The target is a DUF1877 family protein from Sphingomonas.

Target sequence: MGMVWVVRAASDDDVVSLRADPESIYDFVNPEDLSPDYQILDLDKQWHAVHFLLTGSAGPVDSPLSFILGTYEEVGPDHGYGPAWFIPSEAIRAFHSALAKHSDEEWARRYDASTAVAEQVYLAETLADEGEEALTFLQSDIARLRSFVRKVVEAGKHAFALIT

Starting binder sequence: NRRLRRRLNEYKQAYLDGKLDAIGYYREAIAITEQFRDAAAEAGEELAAEVEYYELQIKRFRKLLAKAQ

Co-folded model of the target and the binder:
Amino acid sequence: MGMVWVVRAASDDDVVSLRADPESIYDFVNPEDLSPDYQILDLDKQWHAVHFLLTGSAGPVDSPLSFILGTYEEVGPDHGYGPAWFIPSEAIRAFHSALAKHSDEEWARRYDASTAVAEQVYLAETLADEGEEALTFLQSDIARLRSFVRKVVEAGKHAFALIT
Amino acid sequence: NRRLRRRLNEYKQAYLDGKLDAIGYYREAIAITEQFRDAAAEAGEELAAEVEYYELQIKRFRKLLAKAQ
């Protein structure tokens, strides 16, 4: 069992519809019948390690880089790991701009598995056991996150995220 | 199991990114889920509920694969 973080881009019309029927948000973000058109990013169980790599902290920080652990409006019912979070387009733009200031090589220099374990980052001991392979996958996760937010900003959309 | 789970997520994300078509994704998802099911089955009755869960997921992926073809 574990906690998976998933996010889906939401147009203005999607937001109106989902707020009118908040019980549908879970299936919106986590549909059984997937499509590339849905603009979904699934960080699996690596979300906390990604947050740590981006911010240097296991907890939320006062920075746009704290995107995964940002302070967002909770919408709809608790689906087991809490409700969904509404991420407004402004937060996505701020994160996109902040990411643009950093190279992918910077994440490799920041990576410190023993500090991640000491700060109780989710599954940090597993990542430490994997060594350099874990870093390679975290860099890939950040590159995918960068691409996702760029496309969402270009489309002028919001997003809903949840843990499942 | 960690490497199999990671591979399954990589295929899923490749499909979501448009780098892998639906047929390719569902074939790999079936193959990986069969490996999860077979590993659980080796534990016998202890993991019978997990075996049933994986068999349901394989059935769902096969329906989606057939739909994509």
């Amino acid at each position: 069992m574990g906690m998976v973080w998933v996010v889906r881009a939401a147009s203005d019309d999607d937001v109106v519809s989902l707020r009118a029927d908040p019980e549908s948000i879970y299936d919106f973000v986590n549909p059984e019948d997937l499509s590339p058109d849905y603009q979904i990013l699934d960080l699996d169980k690596q979300w906390h390690a990604v947050h740590f790599l981006l911010t240097g902290s296991a907890g939320p920080v006062d920075s746009p880089l704290s995107f995964i652990l940002g302070t967002y409006e909770e919408v709809g019912p608790d689906h087991g790991y809490g409700p969904a979070w509404f991420i407004p387009s402004e937060a996505i733009r701020a994160f996109h701009s902040a990411l643009a200031k950093h190279s992918d090589e910077e994440w490799a220099r920041r990576y410190d598995a023993s500090t991640a374990v000491a700060e109780q980052v989710y599954l940090a001991e597993t990542l430490a056991d994997e060594g350099e392979e874990a870093l390679t996958f975290l860099q890939s996760d950040i590159a995918r996150l960068r691409s996702f937010v760029r496309k969402v900003v270009e489309a002028g959309k919001h997003a809903f995220a949840l843990i499942t | 199991n960690r490497r199999l789970r990671r591979r399954l997520n990589e295929y899923k994300q490749a499909y979501l990114d448009g780098k892998l078509d639906a047929i390719g994704y569902y074939r790999e998802a079936i193959a990986i889920t069969e490996q999860f099911r077979d590993a659980a089955a080796e534990a016998g009755e202890e993991l019978a509920a997990e075996v049933e869960y994986y068999e349901l997921q394989i059935k769902r992926f096969r329906k989606l694969l057939a739909k994509a073809q």

All structures and binding outcomes below are computational estimates, and none has been measured.

## Mutant 1: K12L and L16H

With K12L and L16H, the binder's predicted hold on the target loosened. These changes to its first helix removed a positive charge and replaced a leucine with a more polar ring. Neither the starting design nor the mutant docked reliably, so contacts could not explain the loss.

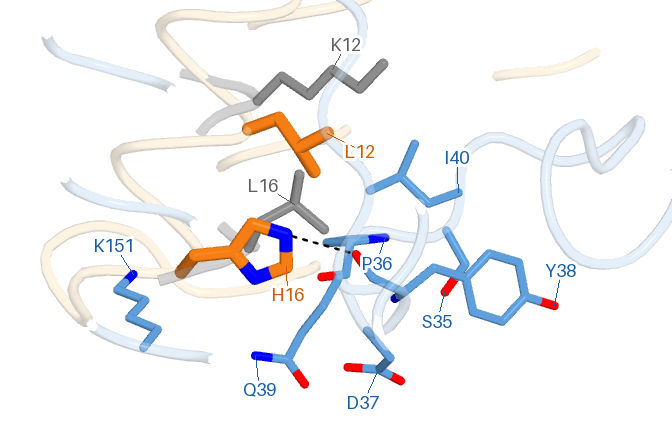
K12L and L16H near target Ser35, Tyr38 and Ile40, with the old binder laid onto the new pose, old side chains gray, new ones orange and target residues blue. Throughout, dashed lines are the polar contacts of just the one model drawn; the text follows the consensus of the predictions, so the two can differ.

## Mutant 2: N9K and L64A

The N9K/L64A mutant showed poorer predicted binding. The binder gained a long, positive side chain in its first helix and lost hydrophobic bulk in its third, but its position on the target remained uncertain.

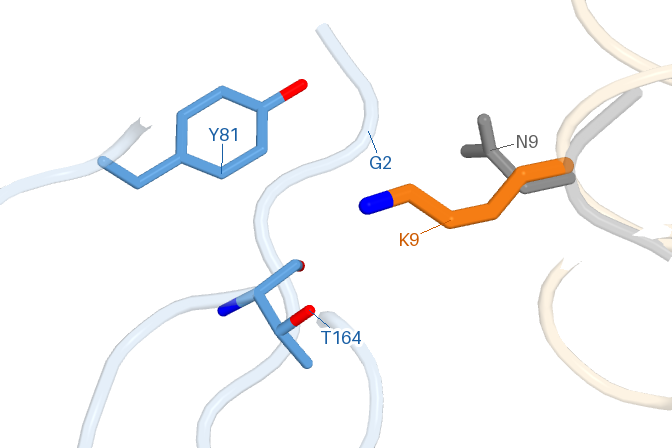
N9K near target Gly2, Tyr81 and Thr164, with the old binder laid onto the new pose.

## Mutant 3: L16E and L64K

With L16E and L64K in place, the binder roughly matched the current lead in predicted binding. Swapping both leucines for charged residues produced no dependable binding mode, and the starting design was kept.

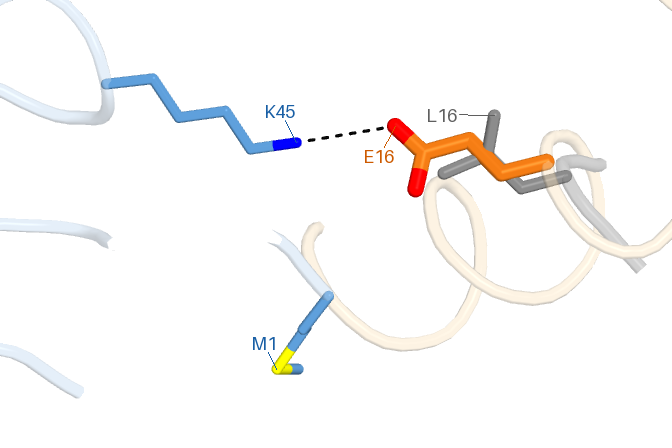
L16E near target Met1 and Lys45, with the old binder laid onto the new pose.

## Mutant 4: R5A and L16A

R5A with L16A gave a worse binder in the predictions. Both changes cut first-helix side chains back to a methyl group. With the docking still unresolved, no particular lost contact could be blamed.

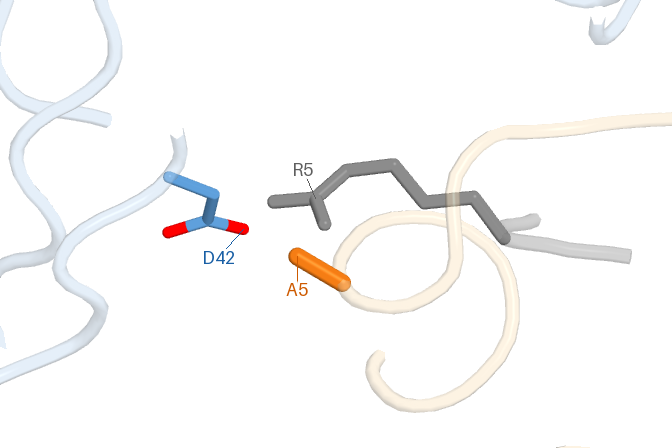
R5A near target Asp42, with the old binder laid onto the new pose.

## Mutant 5: L16F and L64I

With L16F and L64I, the modelled grip on the target weakened. Both binder positions stayed hydrophobic, one becoming aromatic and the other branching closer to the backbone, but these new shapes found no clear place on the target.

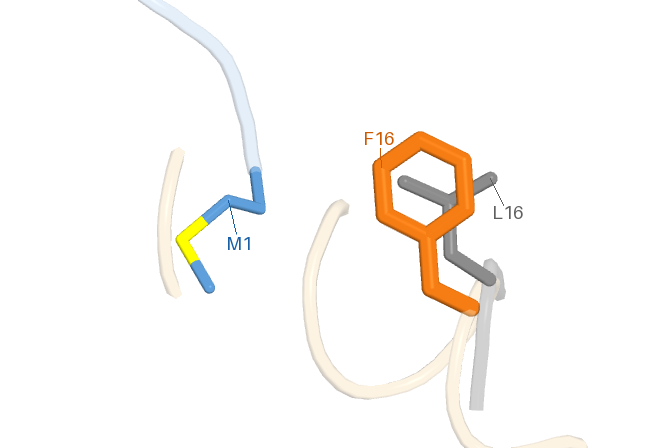
L16F near target Met1, with the old binder laid onto the new pose.

## Mutant 6: R5Y and L64R

The R5Y/L64R mutant was predicted to bind less well. It traded an arginine in the binder's first helix for an aromatic ring and added an arginine to the third. Again there was no trustworthy interface to interpret.

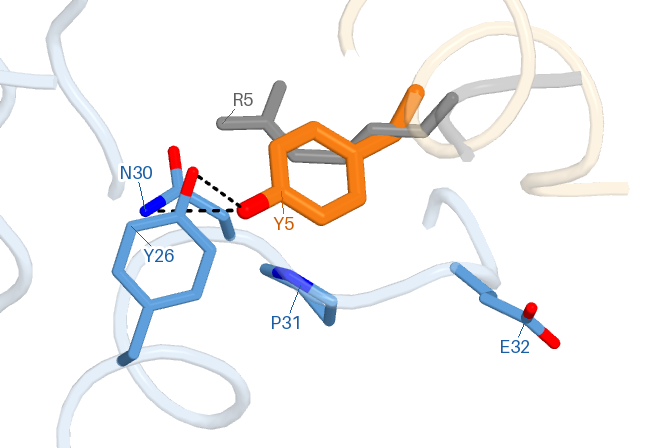
R5Y near target Tyr26, Asn30 and Glu32, with the old binder laid onto the new pose.

## Mutant 7: R6V and R60Y

Carrying R6V and R60Y, the binder was predicted to underperform the current lead. Removing positive charge from its first and third helices left its placement unsettled, and the starting design remained the lead.

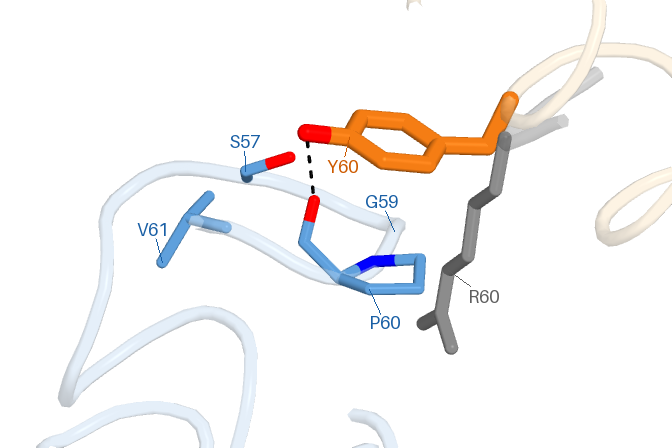
R60Y near target Ser57, Pro60 and Val61, with the old binder laid onto the new pose.

## Mutant 8: R3M and Q13H

R3M with Q13H made a far better predicted binder, which became the current lead. Where Arg3 and Gln13 had no assignable partners, the first helix now had a defined seat. Binder Met3 rested against target Phe137, a natural pairing of a flexible hydrophobic chain with an aromatic ring. Binder His13 hydrogen-bonded to the backbone of target Asp42, in a strand, and lay against that residue and Arg144.

A hydrophobic contact and a directional bond, about three turns apart, plausibly fixed the helix in place, though the credit could not be divided between the changes.

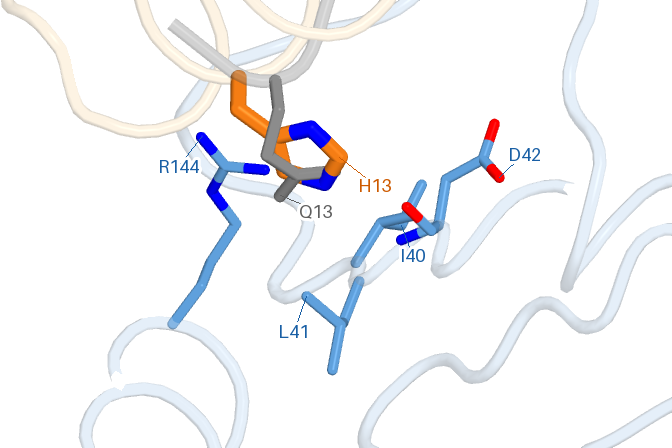
Q13H with target Ile40, Leu41, Asp42 and Arg144.

## Mutant 9: K12D and D17E

With K12D and D17E, the predicted hold loosened sharply, and the binder no longer docked reliably. In the current lead, binder Lys12 lay against target Leu34 and formed a salt bridge with Asp42, whereas Asp17, on the same helix, only grazed target Lys151. The charge reversal was the likelier cause, since it would set one carboxylate against another, but it was not tested alone.

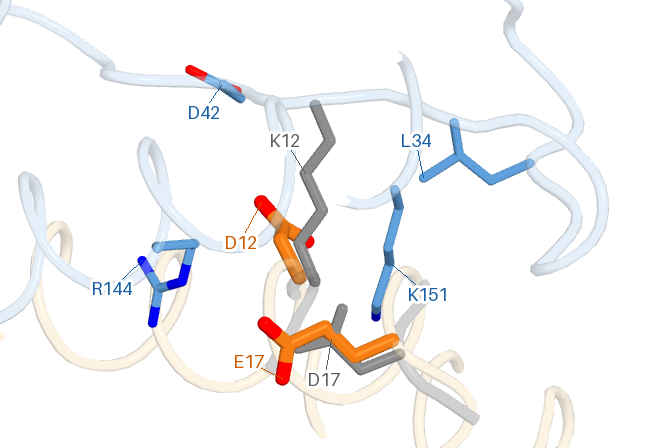
K12D and D17E near target Leu34, Asp42, Arg144 and Lys151, with the mutant laid onto the earlier design's pose.

## Mutant 10: R2F and E10D

The R2F/E10D mutant showed better predicted binding and became the current lead. Binder Arg2 had touched target Thr126 and formed a salt bridge with Glu130. Phe2 gave up the bridge but stayed against both residues and also reached Leu127 and Phe137, hydrophobic partners well suited to its ring.

Further along the first helix, Glu10 had only skimmed target Phe137 and Arg144, while the shorter Asp10 formed a salt bridge with Arg144. Either change could have helped, and the gain came despite binder Tyr15 losing contact with target Ser35.

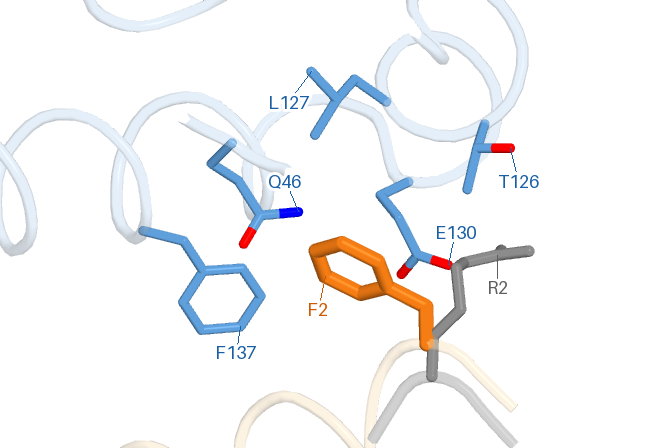
R2F with target Thr126, Leu127, Glu130 and Phe137.

## Mutant 11: R5Q and R60A

With R5Q and R60A in place, predicted binding was about level with the current lead, which was kept. Binder Arg5 had formed a salt bridge with target Asp44 while lying close to the like-charged Lys45. Neutral Gln5 hydrogen-bonded to Asp44, perhaps giving up attraction and repulsion in similar measure.

In the third helix, Arg60 had lain against target Glu32 and hydrogen-bonded to its backbone, whereas Ala60 hardly reached it. That bond appeared dispensable, unless the two changes offset each other.

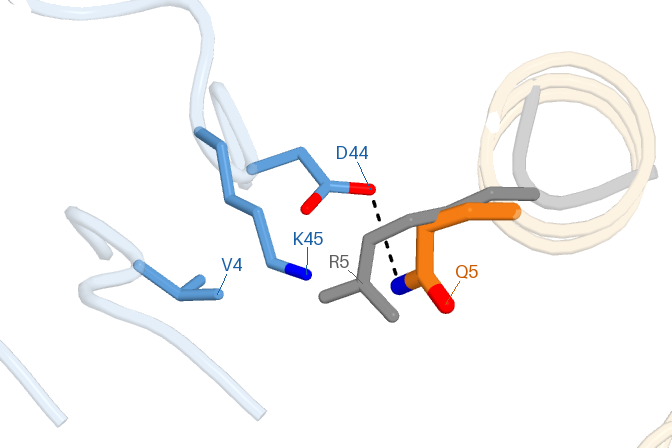
R5Q with target Val4, Asp44 and Lys45.

## Mutant 12: R6K and K12G

R6K with K12G gave a much worse predicted binder, with no dependable docking. Binder Arg6 had lain across target Phe137 and formed a salt bridge with Asp141, despite the nearby positive Arg144. Lysine kept the charge but lacked arginine's reach and flat tip. Glycine at position 12 removed the side chain that met target Leu34 and Asp42, and may also have destabilized the helix. Both mutants that replaced Lys12 in a docked lead had lost their defined binding mode, although each carried another change.

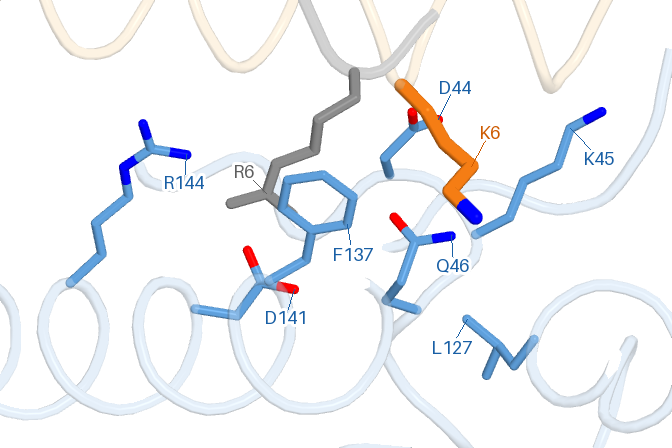
R6K near target Phe137, Asp141 and Arg144, with the mutant laid onto the earlier design's pose.

## Mutant 13: F2S and Y53I

With F2S and Y53I, the computed hold on the target slackened. Binder Ser2 hydrogen-bonded to target Glu130 but gave up the ring's contacts with Thr126, Leu127 and Phe137. In the third helix, Tyr53 had rested on target Met1, which Ile53 only brushed. Both changes removed aromatic surface, and the new hydrogen bond apparently could not make up for it.

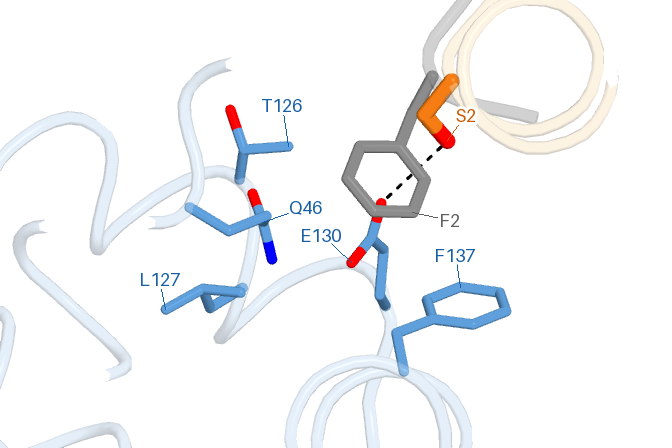
F2S with target Thr126, Leu127, Glu130 and Phe137.

## Mutant 14: R5Q and R6A

The R5Q/R6A mutant showed far poorer predicted binding. Binder Gln5 again replaced the salt bridge to target Asp44 with a hydrogen bond. Ala6 still touched target Phe137 but could not pair with Asp141, and a new contact between binder Met3 and target Glu133 did not compensate. Because R5Q had been tolerated in mutant 11, suspicion fell on the loss of Arg6, or on losing the neighbouring salt bridges together.

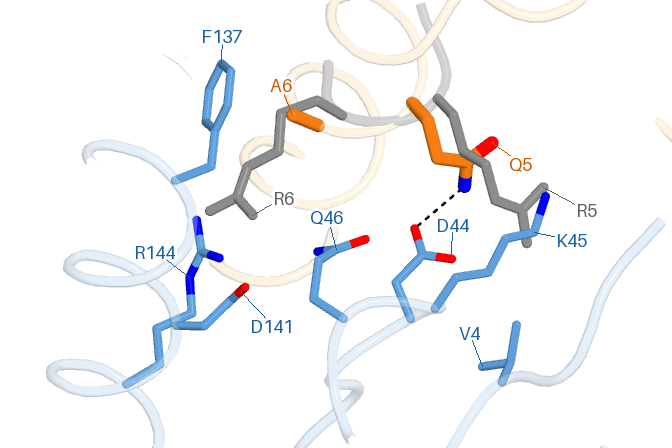
R5Q and R6A with target Asp44, Lys45, Phe137 and Asp141.

## Mutant 15: R6M and R60N

With R6M and R60N in place, the binder fell short of the current lead in predicted binding. Binder Met6 kept the contact with target Phe137 and reached Asp44 and Gln46, and Met3 again met Glu133, but the salt bridge to Asp141 was gone. Asn60 lost arginine's backbone bond to target Glu32 and scarcely met that residue.

A similar loss at position 60 had been tolerated in mutant 11, which pointed to position 6. Methionine may have replaced some of arginine's packing, but it could not supply the charge.

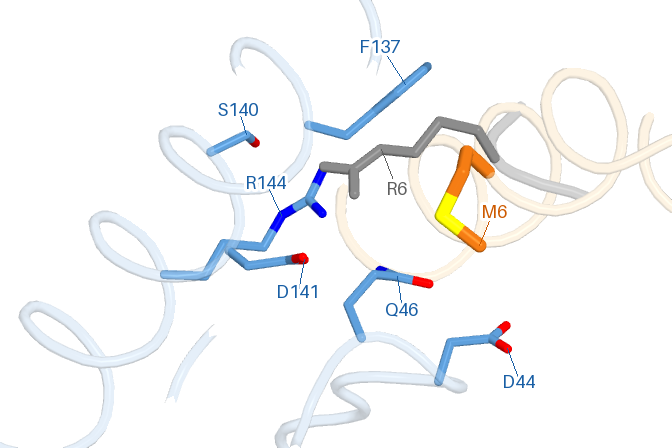
R6M with target Asp44, Gln46, Phe137 and Asp141.

## Mutant 16: R5Q and E50L

R5Q with E50L produced a much worse binder in the predictions. Binder Gln5 once more made a hydrogen bond to target Asp44 in place of the salt bridge. In the third helix, Leu50 settled against target Met1, which Glu50 had only grazed. The contacts did not explain so large a drop. Mutant 11 made E50L the likelier cause, although R5Q had now appeared in two large losses and could not be assumed harmless.

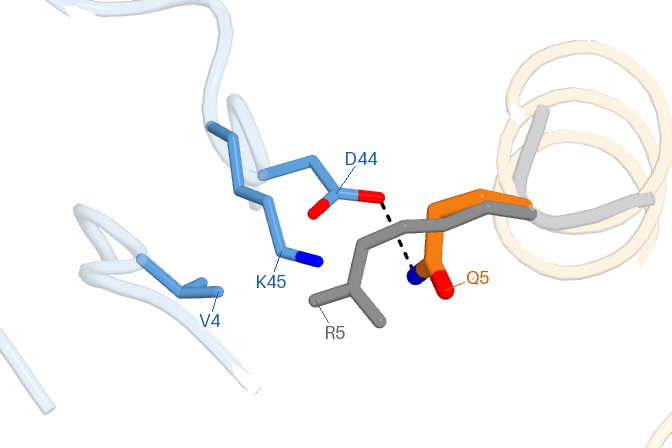
R5Q with target Val4, Asp44 and Lys45.

## Mutant 17: F36L and R60I

With F36L and R60I, the predicted hold tightened, and this mutant became the current lead. Binder Ile60 lay against target Glu32 without the backbone bond that Arg60 had made, and binder Tyr15 regained its contact with target Ser35. A compact hydrophobic side chain may have fitted this loop better than a long, flexible one.

Position 36, in the second helix, made no lasting target contact as either phenylalanine or leucine. It could still have acted through the binder's own packing, so the gain belonged to the pair.

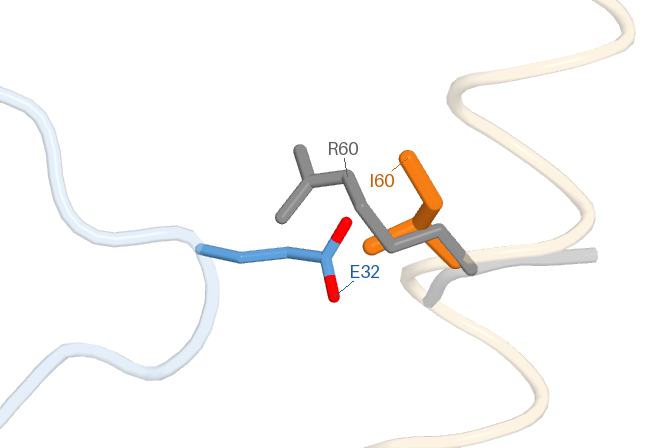
R60I with target Glu32.

## Mutant 18: D10N and E50D

The D10N/E50D mutant showed weaker predicted binding. Binder Asn10 kept aspartate's shape without its charge, reducing the salt bridge with target Arg144 to a hydrogen bond. Asp50 touched target Met1 but lacked the backbone bond that Glu50 made in the current lead.

Other contacts shifted too. Binder Phe2 left target Leu127 and Phe137 for Leu123, and Arg6 switched its salt bridge from target Asp141 to Glu130. The charge on Asp10 may have helped keep the first helix aligned.

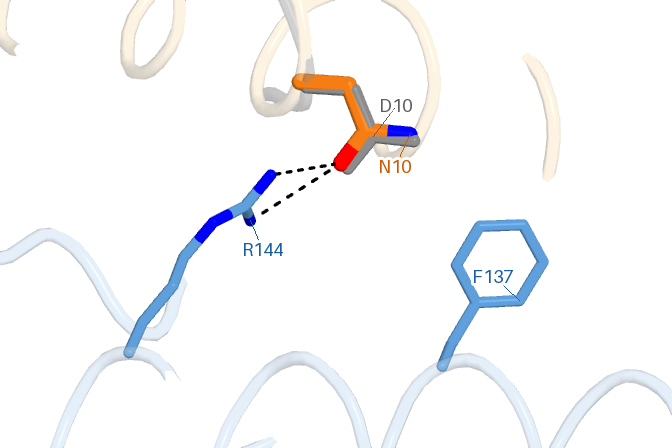
D10N with target Phe137 and Arg144.

## Mutant 19: E50D and I60V

With E50D and I60V in place, the binder was predicted to be about equal to the current lead, which was retained. Binder Asp50 again traded the backbone bond to target Met1 for simple contact, and Val60 lay against target Glu32 as isoleucine had. Both shorter side chains seemed acceptable, which made D10N the more probable source of the loss in mutant 18.

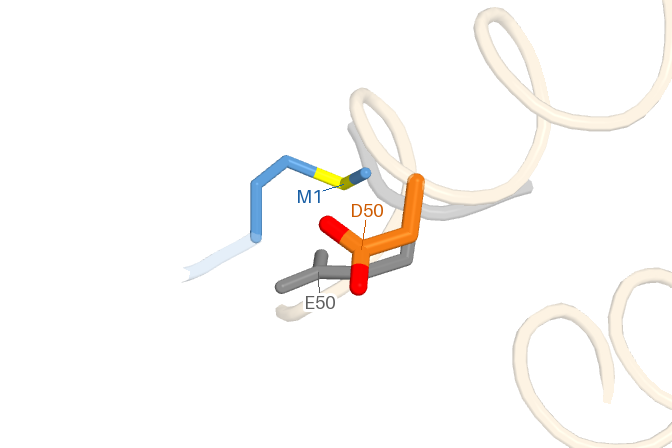
E50D with target Met1.

## What the target wants from a binder

The best design was mutant 17, carrying R2F, R3M, E10D, Q13H, F36L and R60I. It had a confidently modelled interface and was predicted to bind far better than the starting design.

Final binder sequence: NFMLRRRLNDYKHAYLDGKLDAIGYYREAIAITEQLRDAAAEAGEELAAEVEYYELQIKIFRKLLAKAQ

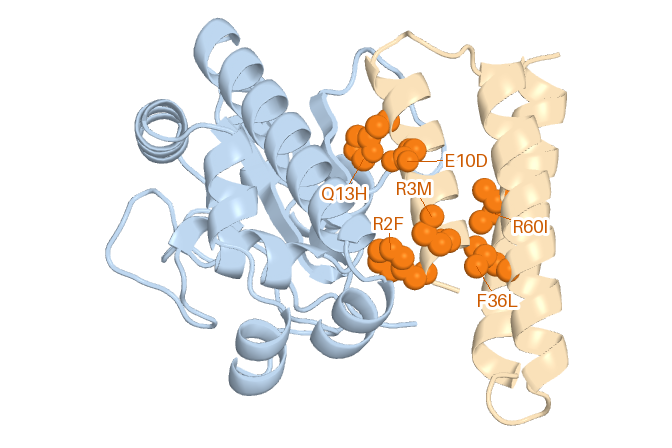
The whole final complex, with the target pale blue, the binder pale orange and side chains that differ from the start as orange spheres.

The predictions favored an interface carried mainly by the binder's first helix. Near its start, they favored hydrophobic side chains, with Phe2 against target Leu127 and Phe137, and Met3 also against Phe137. Further along, they favored matched charges: binder Arg6 with target Asp141, Asp10 with Arg144, and Lys12 with Asp42. Binder Asn9 and His13 added hydrogen bonds to the backbone of target Asp42, while Arg5, paired with Asp44, was safer kept than replaced.

Around this core, binder Tyr15, Leu16 and Tyr25 covered target Leu34, Ser35, Pro36 and Ile40. The third helix met target Met1 through Glu50 and Tyr53. It also met the acidic Glu32 and Asp33 through Ile60 and Leu64, with salt bridges from Lys63 and Lys67. An acidic residue at position 50 and isoleucine or valine at position 60 both fitted the predictions.

Since changes always came in pairs, the evidence on any one position was indirect. It weighed against replacing binder Arg6 or Lys12, neutralizing Asp10, stripping the aromatic rings from positions 2 and 53, and putting leucine at position 50.